# Fitting an antibody to an acidic surface

A surface rich in carboxylates poses a chemical problem. Its charged groups are well solvated, so a binder must repay the water it displaces while also fitting the contours between them. Our target, a Metanogen output domain-containing protein from Syntrophoarchaeum, presents such a site across helices and loops. All structures and binding outcomes here come from a predictive model rather than from experiment.

Target: MERSRRFAREWRSIGLAKRMKWRQEKGDGMVSLITAKIVEAFGENGLDVLSAAYEEKGEEDGSKIAESLNIERADLHSAVSVIEALCIIFGIDSNFKEEGGRMTLKLDACPFEYILTLYRESLCIYYVQGLVHAINPCVKVKIVKKICEGGDHCLFQFTLSSDENASDRV

Starting antibody Fv: VH: QVQLQETGGGLVQPGASMKLSCKASGFLFRRYYIYWVRQRPGQGLEWVAWISKFSSTADYNDKVKGRATITRDTSSNTAYLQMSSLTSEDTAVYYCARNGQHLQYWGQGTTVTVSS VL: DIVLTQTPLTLPVSPGQRATISCRASQSLVNDGENFLQWYQQKPGQPPKLLVYWASNLQSGVPARFSGSGSGTDFTLTIHPVEPEDFATYFCQQGLYMRLTFGGGTKLEIK

Here is the predicted structure of the unmutated complex.
Amino acid sequence: MERSRRFAREWRSIGLAKRMKWRQEKGDGMVSLITAKIVEAFGENGLDVLSAAYEEKGEEDGSKIAESLNIERADLHSAVSVIEALCIIFGIDSNFKEEGGRMTLKLDACPFEYILTLYRESLCIYYVQGLVHAINPCVKVKIVKKICEGGDHCLFQFTLSSDENASDRV
Amino acid sequence: QVQLQETGGGLVQPGASMKLSCKASGFLFRRYYIYWVRQRPGQGLEWVAWISKFSSTADYNDKVKGRATITRDTSSNTAYLQMSSLTSEDTAVYYCARNGQHLQYWGQGTTVTVSS
Amino acid sequence: DIVLTQTPLTLPVSPGQRATISCRASQSLVNDGENFLQWYQQKPGQPPKLLVYWASNLQSGVPARFSGSGSGTDFTLTIHPVEPEDFATYFCQQGLYMRLTFGGGTKLEIK
Repeated sequence: MERSRRFAREWRSIGLAKRMKWRQEKGDGMVSLITAKIVEAFGENGLDVLSAAYEEKGEEDGSKIAESLNIERADLHSAVSVIEALCIIFGIDSNFKEEGGRMTLKLDACPFEYILTLYRESLCIYYVQGLVHAINPCVKVKIVKKICEGGDHCLFQFTLSSDENASDRV
Repeated sequence: QVQLQETGGGLVQPGASMKLSCKASGFLFRRYYIYWVRQRPGQGLEWVAWISKFSSTADYNDKVKGRATITRDTSSNTAYLQMSSLTSEDTAVYYCARNGQHLQYWGQGTTVTVSS
Repeated sequence: DIVLTQTPLTLPVSPGQRATISCRASQSLVNDGENFLQWYQQKPGQPPKLLVYWASNLQSGVPARFSGSGSGTDFTLTIHPVEPEDFATYFCQQGLYMRLTFGGGTKLEIK
């Protein structure tokens, strides 16, 4: 969530549509800055630490959601349902489709407000990977389309893969 | 070379506890679930437990649930299996293994003998 | 839990012949179009070695004389031709929902 630096009074005095536009355009400057400074200072090692941190948070959140949903199966549908529950909880508009052993998630807006896309990689993929890997580490996550690279939506794909494919990204 | 090395086996008395270690090397330890599988003398293989990459989830065979705890320590590249209330049915070679739903890499095993 | 039943328990064969080992699951192992059945080889004093994953995919470095087949509840490991180093015990294993179970094993013996 972007934090407005000094506009709390202006926030109260302007309409809902303008307030939402401000949020969408500003992003969370602190997380953005910290991410950029870590990568600048440590390069690939910094990126590795950040990706691990986002994945760890994803696993933690996915575990809690899975427990709340009483998930008993480690199949693709169950793993992806963790993300669906998260989208519902946070009011994120999402569209899930199943296509012959593959599930896709379409998002018409960036739920991370572009914070996790300040560098070459979309760090959001590691949070999403953590969510599904709390259930099954063989779920492969791929981002096919990205709003932050000029797309009109984000499109994630989820498939089951061998351990080798799931484990050797970096 | 991917390597997994179990330690901590030996002779234990019935009712005692044990703690087994699985030291990993040659791969990025934090990127993999770790599994424990045991083999009773002259018998087949039995899954004991697994732990997720960041320890947020773990699961156990019903035969050991309530008396087994799997943990991991990323700083030492080591996973652990702790079991209490041991019986002669826990006498086995204990293996740690890596990889998702199929177990490609295995350690050499450590033998636990629970004397009657 | 899913029970895996292997037959035969002991399979005597001569080198050069075909060995066929069966594994039957108590329920279908199909998830999202894939069969979650693995085959392992184990020699005395050694850990198991993965041969086949997802019913029919040969693990890297495993000789082409090994092959897996089957679907649903019925699976087969075939070794042809059997070589002297293939005399060992073979296990099937399912990983459908991360609660792993193994078959009881088939001992391949020299005839």

Numbering runs sequentially along each chain and follows no antibody scheme. Each variant is compared with the reference, the best design so far, which is initially the starting Fv.

## CDR-H2 and the glutamate-rich helix

Heavy-chain F54Y adds a hydroxyl to a ring lying against target Glu55, Glu56 and Glu59. With F54Y, predicted binding weakens sharply. The model finds no reliable pose, so we can only infer that the hydroxyl is hard to fit or solvate here.

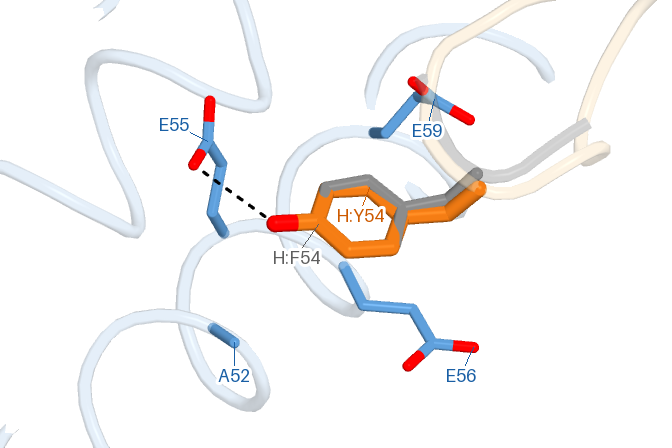
Heavy-chain F54Y beside target Ala52, Glu55, Glu56 and Glu59, with the old side chain gray, the new one orange and target residues blue. In every panel, a dashed line is a polar contact in that particular model; a bond that most other predictions lack is treated as absent in the text.

Heavy-chain S55E replaces a serine that just grazes target Glu59. Following S55E, the Fv is expected to bind far less tightly. Its placement becomes uncertain, plausibly because the new carboxylate repels the helix's glutamates.

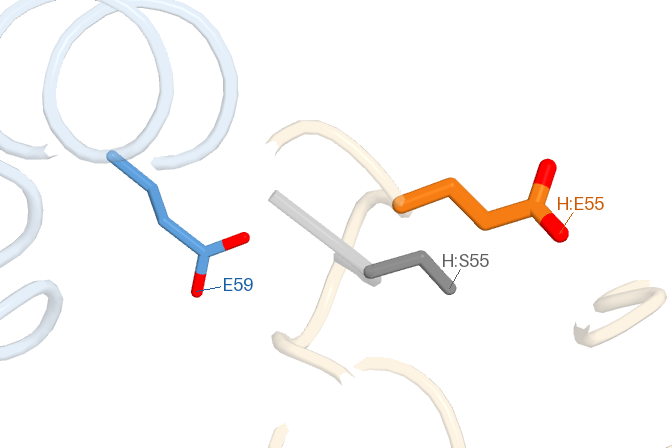
Heavy-chain S55E near target Glu59.

## CDR-H3 and the target's C-terminal stretch

Heavy-chain Q104R changes a glutamine with no consistent target contact. Our computational screen predicts that Q104R strengthens binding, and this variant becomes the reference. Arg104 forms a salt bridge with target Glu164 and a hydrogen bond to the backbone of target Ser162. Its length and charge probably let it reach partners that glutamine misses, although contacts elsewhere also shift.

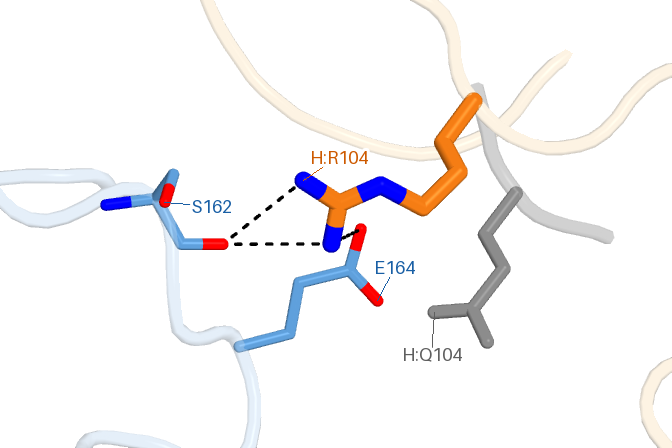
Heavy-chain Q104R with target Ser162 and Glu164.

Heavy-chain G100D adds a side chain where glycine skims target Pro137 and Cys138. With G100D in place, the Fv is predicted to fall far below the reference. No dependable pose emerges. Aspartate may crowd the site, or the loop may need backbone angles that favor glycine.

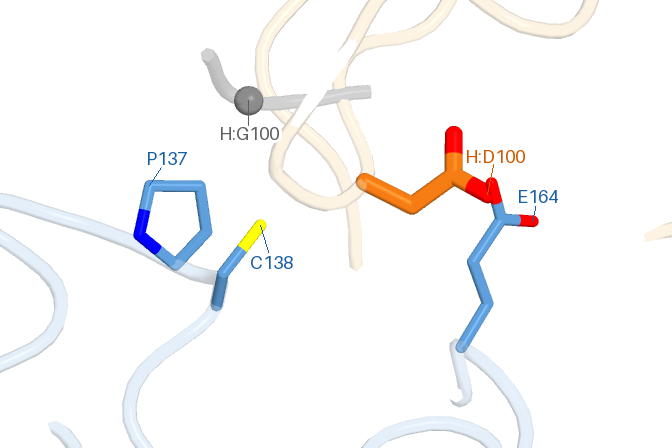
Heavy-chain G100D laid onto the reference pose, near target Pro137, Cys138 and Glu164.

Heavy-chain Q101R replaces a glutamine resting on target Ala74. With Q101R, modelled binding drops steeply. The complex cannot be placed with confidence; perhaps this position has no room for a long, charged side chain.

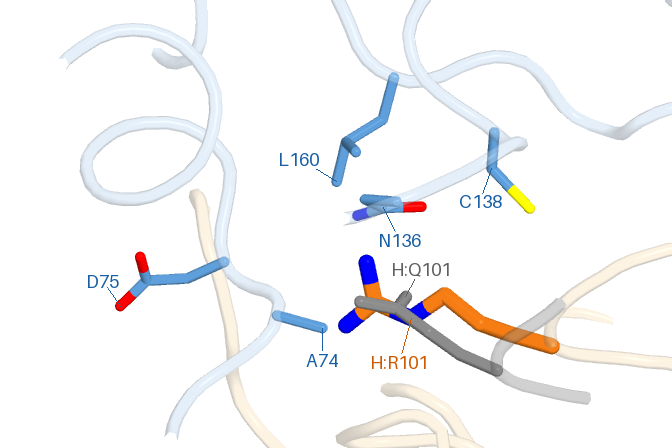
Heavy-chain Q101R among target Ala74, Asp75, Asn136, Cys138 and Leu160.

## CDR-L3 and the loop around target Arg73

Light-chain Y97D removes a ring that lies against target Glu72 and Arg73. Following Y97D, the Fv is predicted to bind much less tightly. There is no trustworthy pose, but lost ring packing and repulsion from Glu72 are both plausible causes.

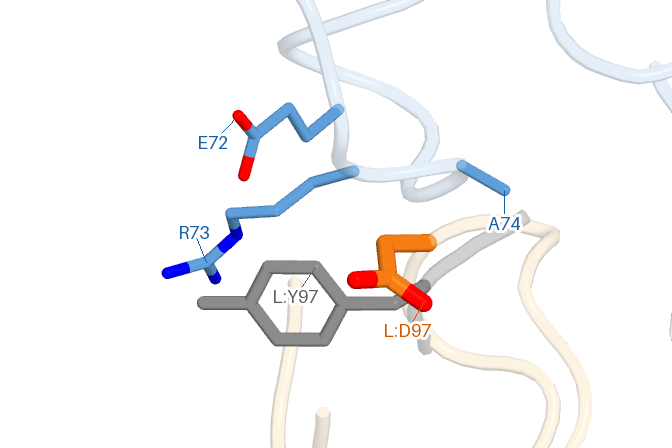
Light-chain Y97D laid onto the reference pose, beside target Glu72, Arg73 and Ala74.

Light-chain Y97N swaps the same ring for a neutral amide. In our screen, Y97N is predicted to weaken binding greatly. Asn97 only brushes target Glu72 and Ala74, and light-chain Asn31 and Phe36 lose contacts with target Asp75. Since a neutral replacement also fares poorly, the ring's broad surface probably matters regardless of charge.

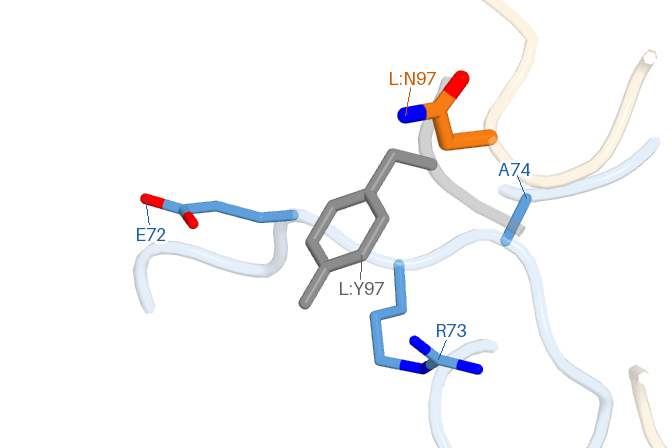
Light-chain Y97N beside target Glu72, Arg73 and Ala74.

## CDR-H2 along the helix

Heavy-chain S56K replaces a serine that hydrogen-bonds to target Glu59 and touches Glu60. With S56K in place, the Fv outperforms the reference in the prediction and takes over that role. Lys56 gives up the side-chain hydrogen bond, keeps the backbone one, and forms salt bridges with target Glu56 and Glu60. A flexible cation seems well suited to spanning carboxylates one helical turn apart.

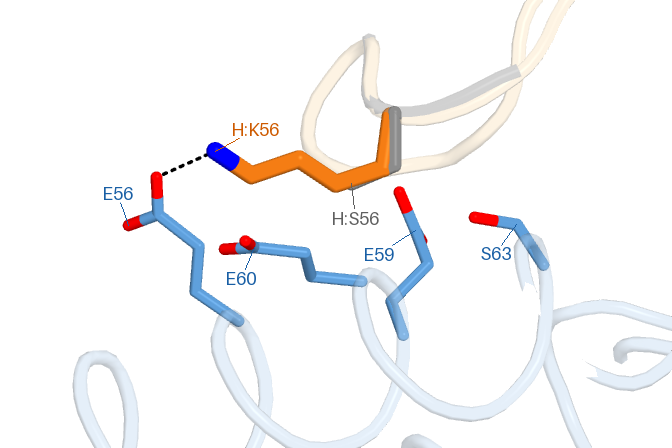
Heavy-chain S56K with target Glu56, Glu59, Glu60 and Ser63.

Heavy-chain T57I removes the hydroxyl from a residue touching target Ser63. With T57I, predicted binding weakens substantially. Ile57 still meets Ser63, but heavy-chain Lys56 and Arg104 lose their salt bridges to target Glu60 and Glu164, respectively. The larger, nonpolar group may unsettle how the whole Fv sits.

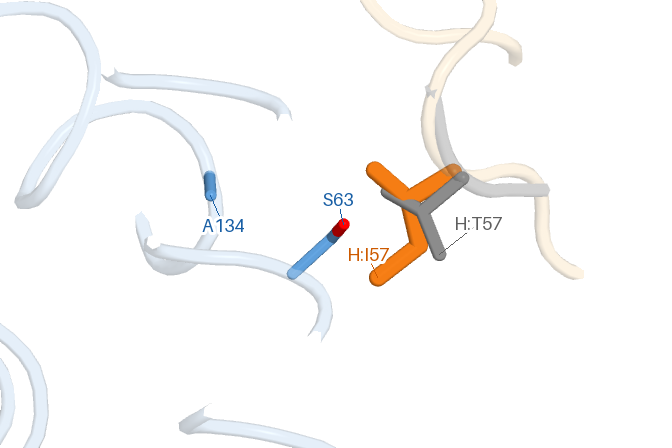
Heavy-chain T57I near target Ser63 and Ala134.

## CDR-H3 near target Glu164

Heavy-chain G100D returns on the updated reference, where glycine still skims target Pro137 and Cys138. Following G100D, the Fv is expected to bind far more weakly. Again no reliable pose appears, suggesting a local problem that Lys56 cannot offset.

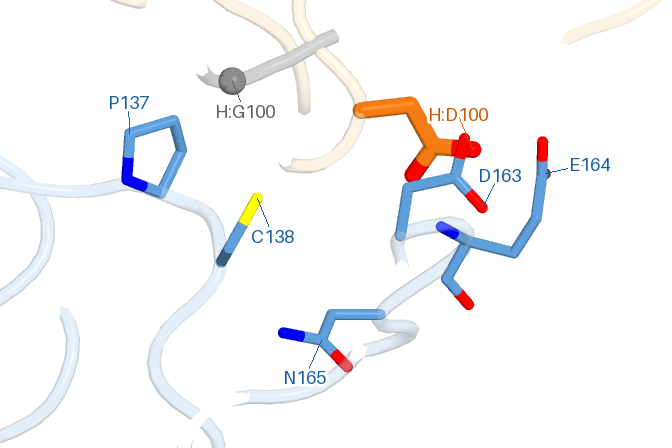
Heavy-chain G100D laid onto the reference pose, near target Pro137, Cys138, Asp163, Glu164 and Asn165.

Heavy-chain R98G removes an arginine that forms a salt bridge with target Glu164. Our screen predicts a large loss of binding for R98G. The pose becomes uncertain. Besides deleting a charge, glycine may loosen the base of CDR-H3.

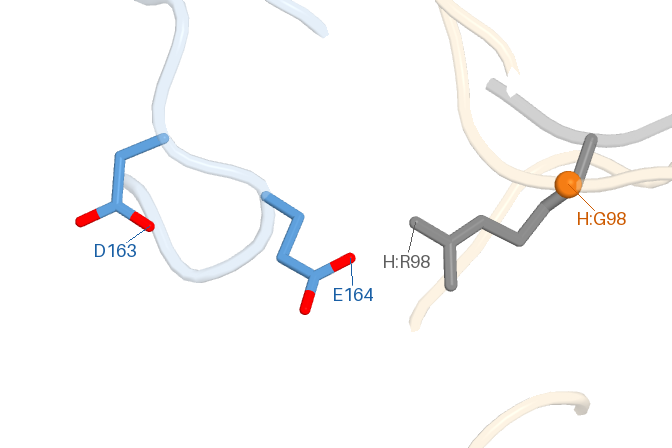
Heavy-chain R98G near target Asp163 and Glu164.

Heavy-chain N99R lengthens a residue in marginal contact with target Glu164. With N99R in place, the Fv is predicted to underperform the reference by a wide margin. Arg99 merely grazes target Pro137 and makes no salt bridge, while light-chain Met98 loses contact with target Ile135. A cation apparently needs to point toward an acid, since being nearby is not enough.

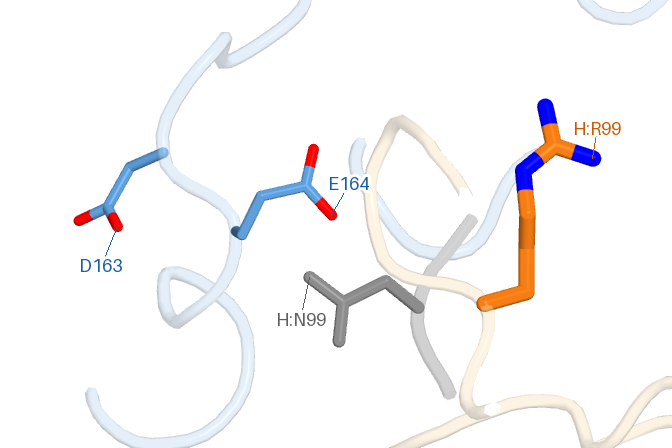
Heavy-chain N99R near target Asp163 and Glu164.

## The light chain around target Asp75

Light-chain L96I reshapes a leucine that touches target Arg73 and Asp75 and shares a backbone hydrogen bond with Ala74. With L96I, computed binding weakens. Ile96 keeps the Arg73 and Ala74 contacts but leaves Asp75, and light-chain Met98 loses its backbone bond to target Glu72. Branching closer to the backbone probably alters the loop's fit.

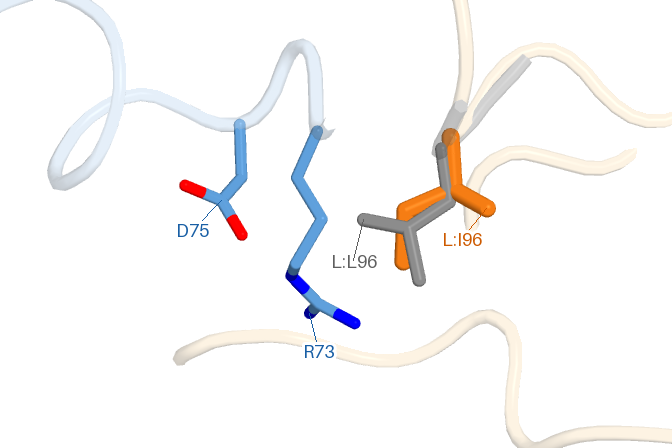
Light-chain L96I with target Arg73 and Asp75.

Light-chain N31S shortens a residue that touches and hydrogen-bonds to target Asp75. Following N31S, the Fv is predicted to bind more tightly, making this the new reference. Ser31 keeps both interactions, and heavy-chain Ser55 gains a backbone hydrogen bond to target Glu59. The smaller donor may let the Fv settle better, though the local contacts do not explain the gain.

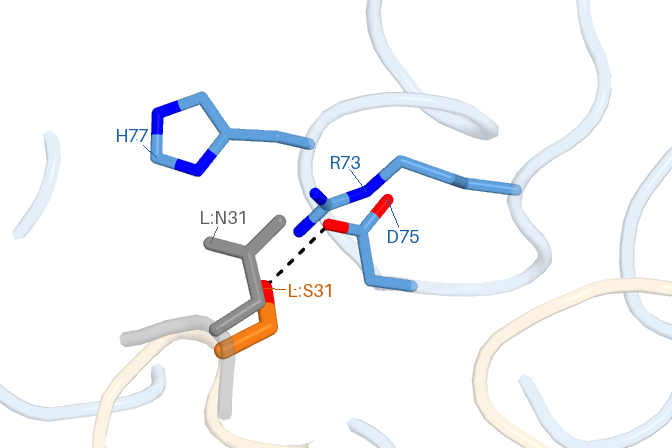
Light-chain N31S near target Arg73, Asp75 and His77.

## Heavy- and light-chain contacts across the site

Heavy-chain Q101G removes a side chain that now touches and hydrogen-bonds to target Asn136. In our screen, Q101G is predicted to leave binding about unchanged, so the reference stays. Gly101 has no consistent contact, heavy-chain Arg98 loses its bridge to target Glu164, and heavy-chain Arg31 switches from target Asp168 to Glu55. Gln101 thus seems dispensable, and the cost of R98G may reflect more than its salt bridge.

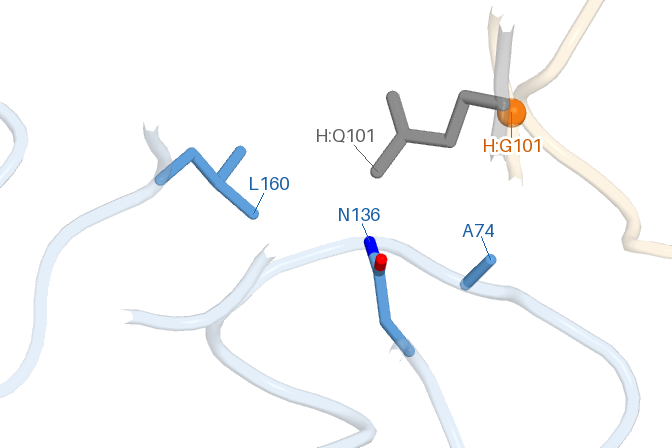
Heavy-chain Q101G near target Ala74, Asn136 and Leu160.

Heavy-chain S52N enlarges a serine that hydrogen-bonds to target Glu59. With S52N in place, the Fv is predicted to trail the reference by far. Asn52 touches Glu59 without that bond, and heavy-chain Arg31 loses its salt bridge to target Asp168. The geometry here likely suits a short hydroxyl better than an amide.

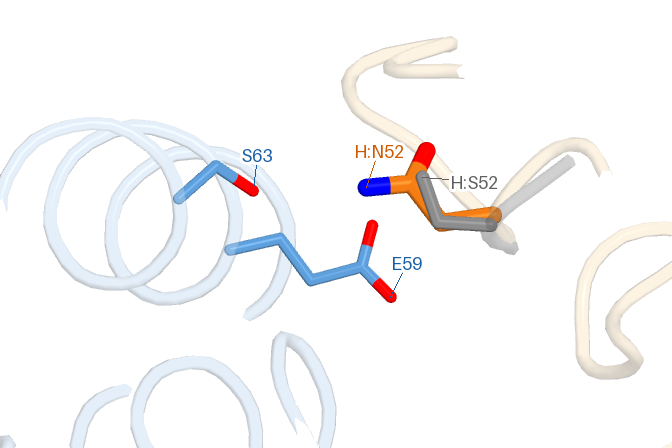
Heavy-chain S52N near target Glu59 and Ser63.

Light-chain L96Y puts a ring in place of the leucine against target Arg73 and Asp75. With L96Y, predicted binding falls sharply. Tyr96 gains a hydrogen bond to Arg73 but loses the Asp75 contact, and heavy-chain Arg104 loses its bond to target Ser162. Both replacements at this position give up Asp75, which suggests that leucine's shape matters more than an added hydrogen bond.

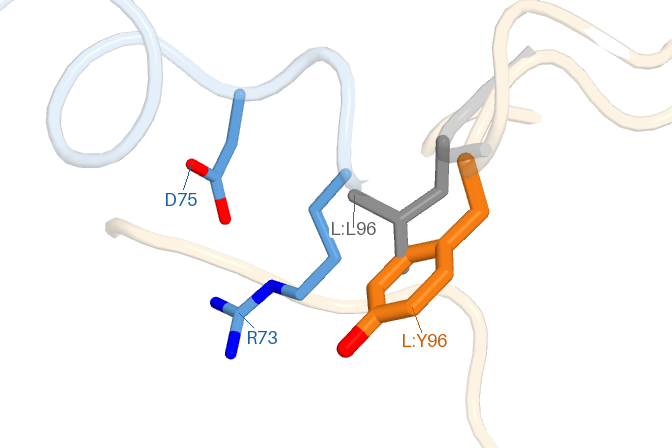
Light-chain L96Y with target Arg73 and Asp75.

## What this target wants from a binder

The best design carries heavy-chain Q104R and S56K with light-chain N31S. It has a confidently modelled interface and is predicted to bind far better than the starting Fv.

Final Fv: VH: QVQLQETGGGLVQPGASMKLSCKASGFLFRRYYIYWVRQRPGQGLEWVAWISKFSKTADYNDKVKGRATITRDTSSNTAYLQMSSLTSEDTAVYYCARNGQHLRYWGQGTTVTVSS VL: DIVLTQTPLTLPVSPGQRATISCRASQSLVSDGENFLQWYQQKPGQPPKLLVYWASNLQSGVPARFSGSGSGTDFTLTIHPVEPEDFATYFCQQGLYMRLTFGGGTKLEIK

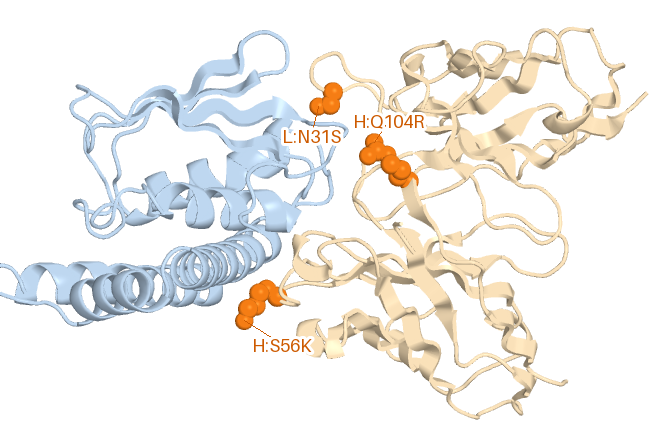
The final complex, with the target pale blue, the Fv pale orange and side chains that differ from the start as orange spheres.

The predictions favor cations that reach specific carboxylates: heavy-chain Lys56 for target Glu56 and Glu60, and heavy-chain Arg104 and Arg98 for target Glu164. They favor small hydroxyl-bearing residues at heavy-chain 52, facing target Glu59, at heavy-chain 57, beside target Ser63, and at light-chain 31, facing target Asp75. Close packing comes from heavy-chain Phe54 on the helix and from light-chain Leu96 and Tyr97 on the loop around target Arg73. Heavy-chain 100 is best left as glycine, while 101 tolerates losing its side chain.

They disfavor new acids at heavy-chain 55 and 100 or light-chain 97, arginine at heavy-chain 99 or 101, and extra bulk at heavy-chain 52, 54 and 57 or light-chain 96. On this acidic surface, added positive charge is predicted to help only where it has room and a partner within reach.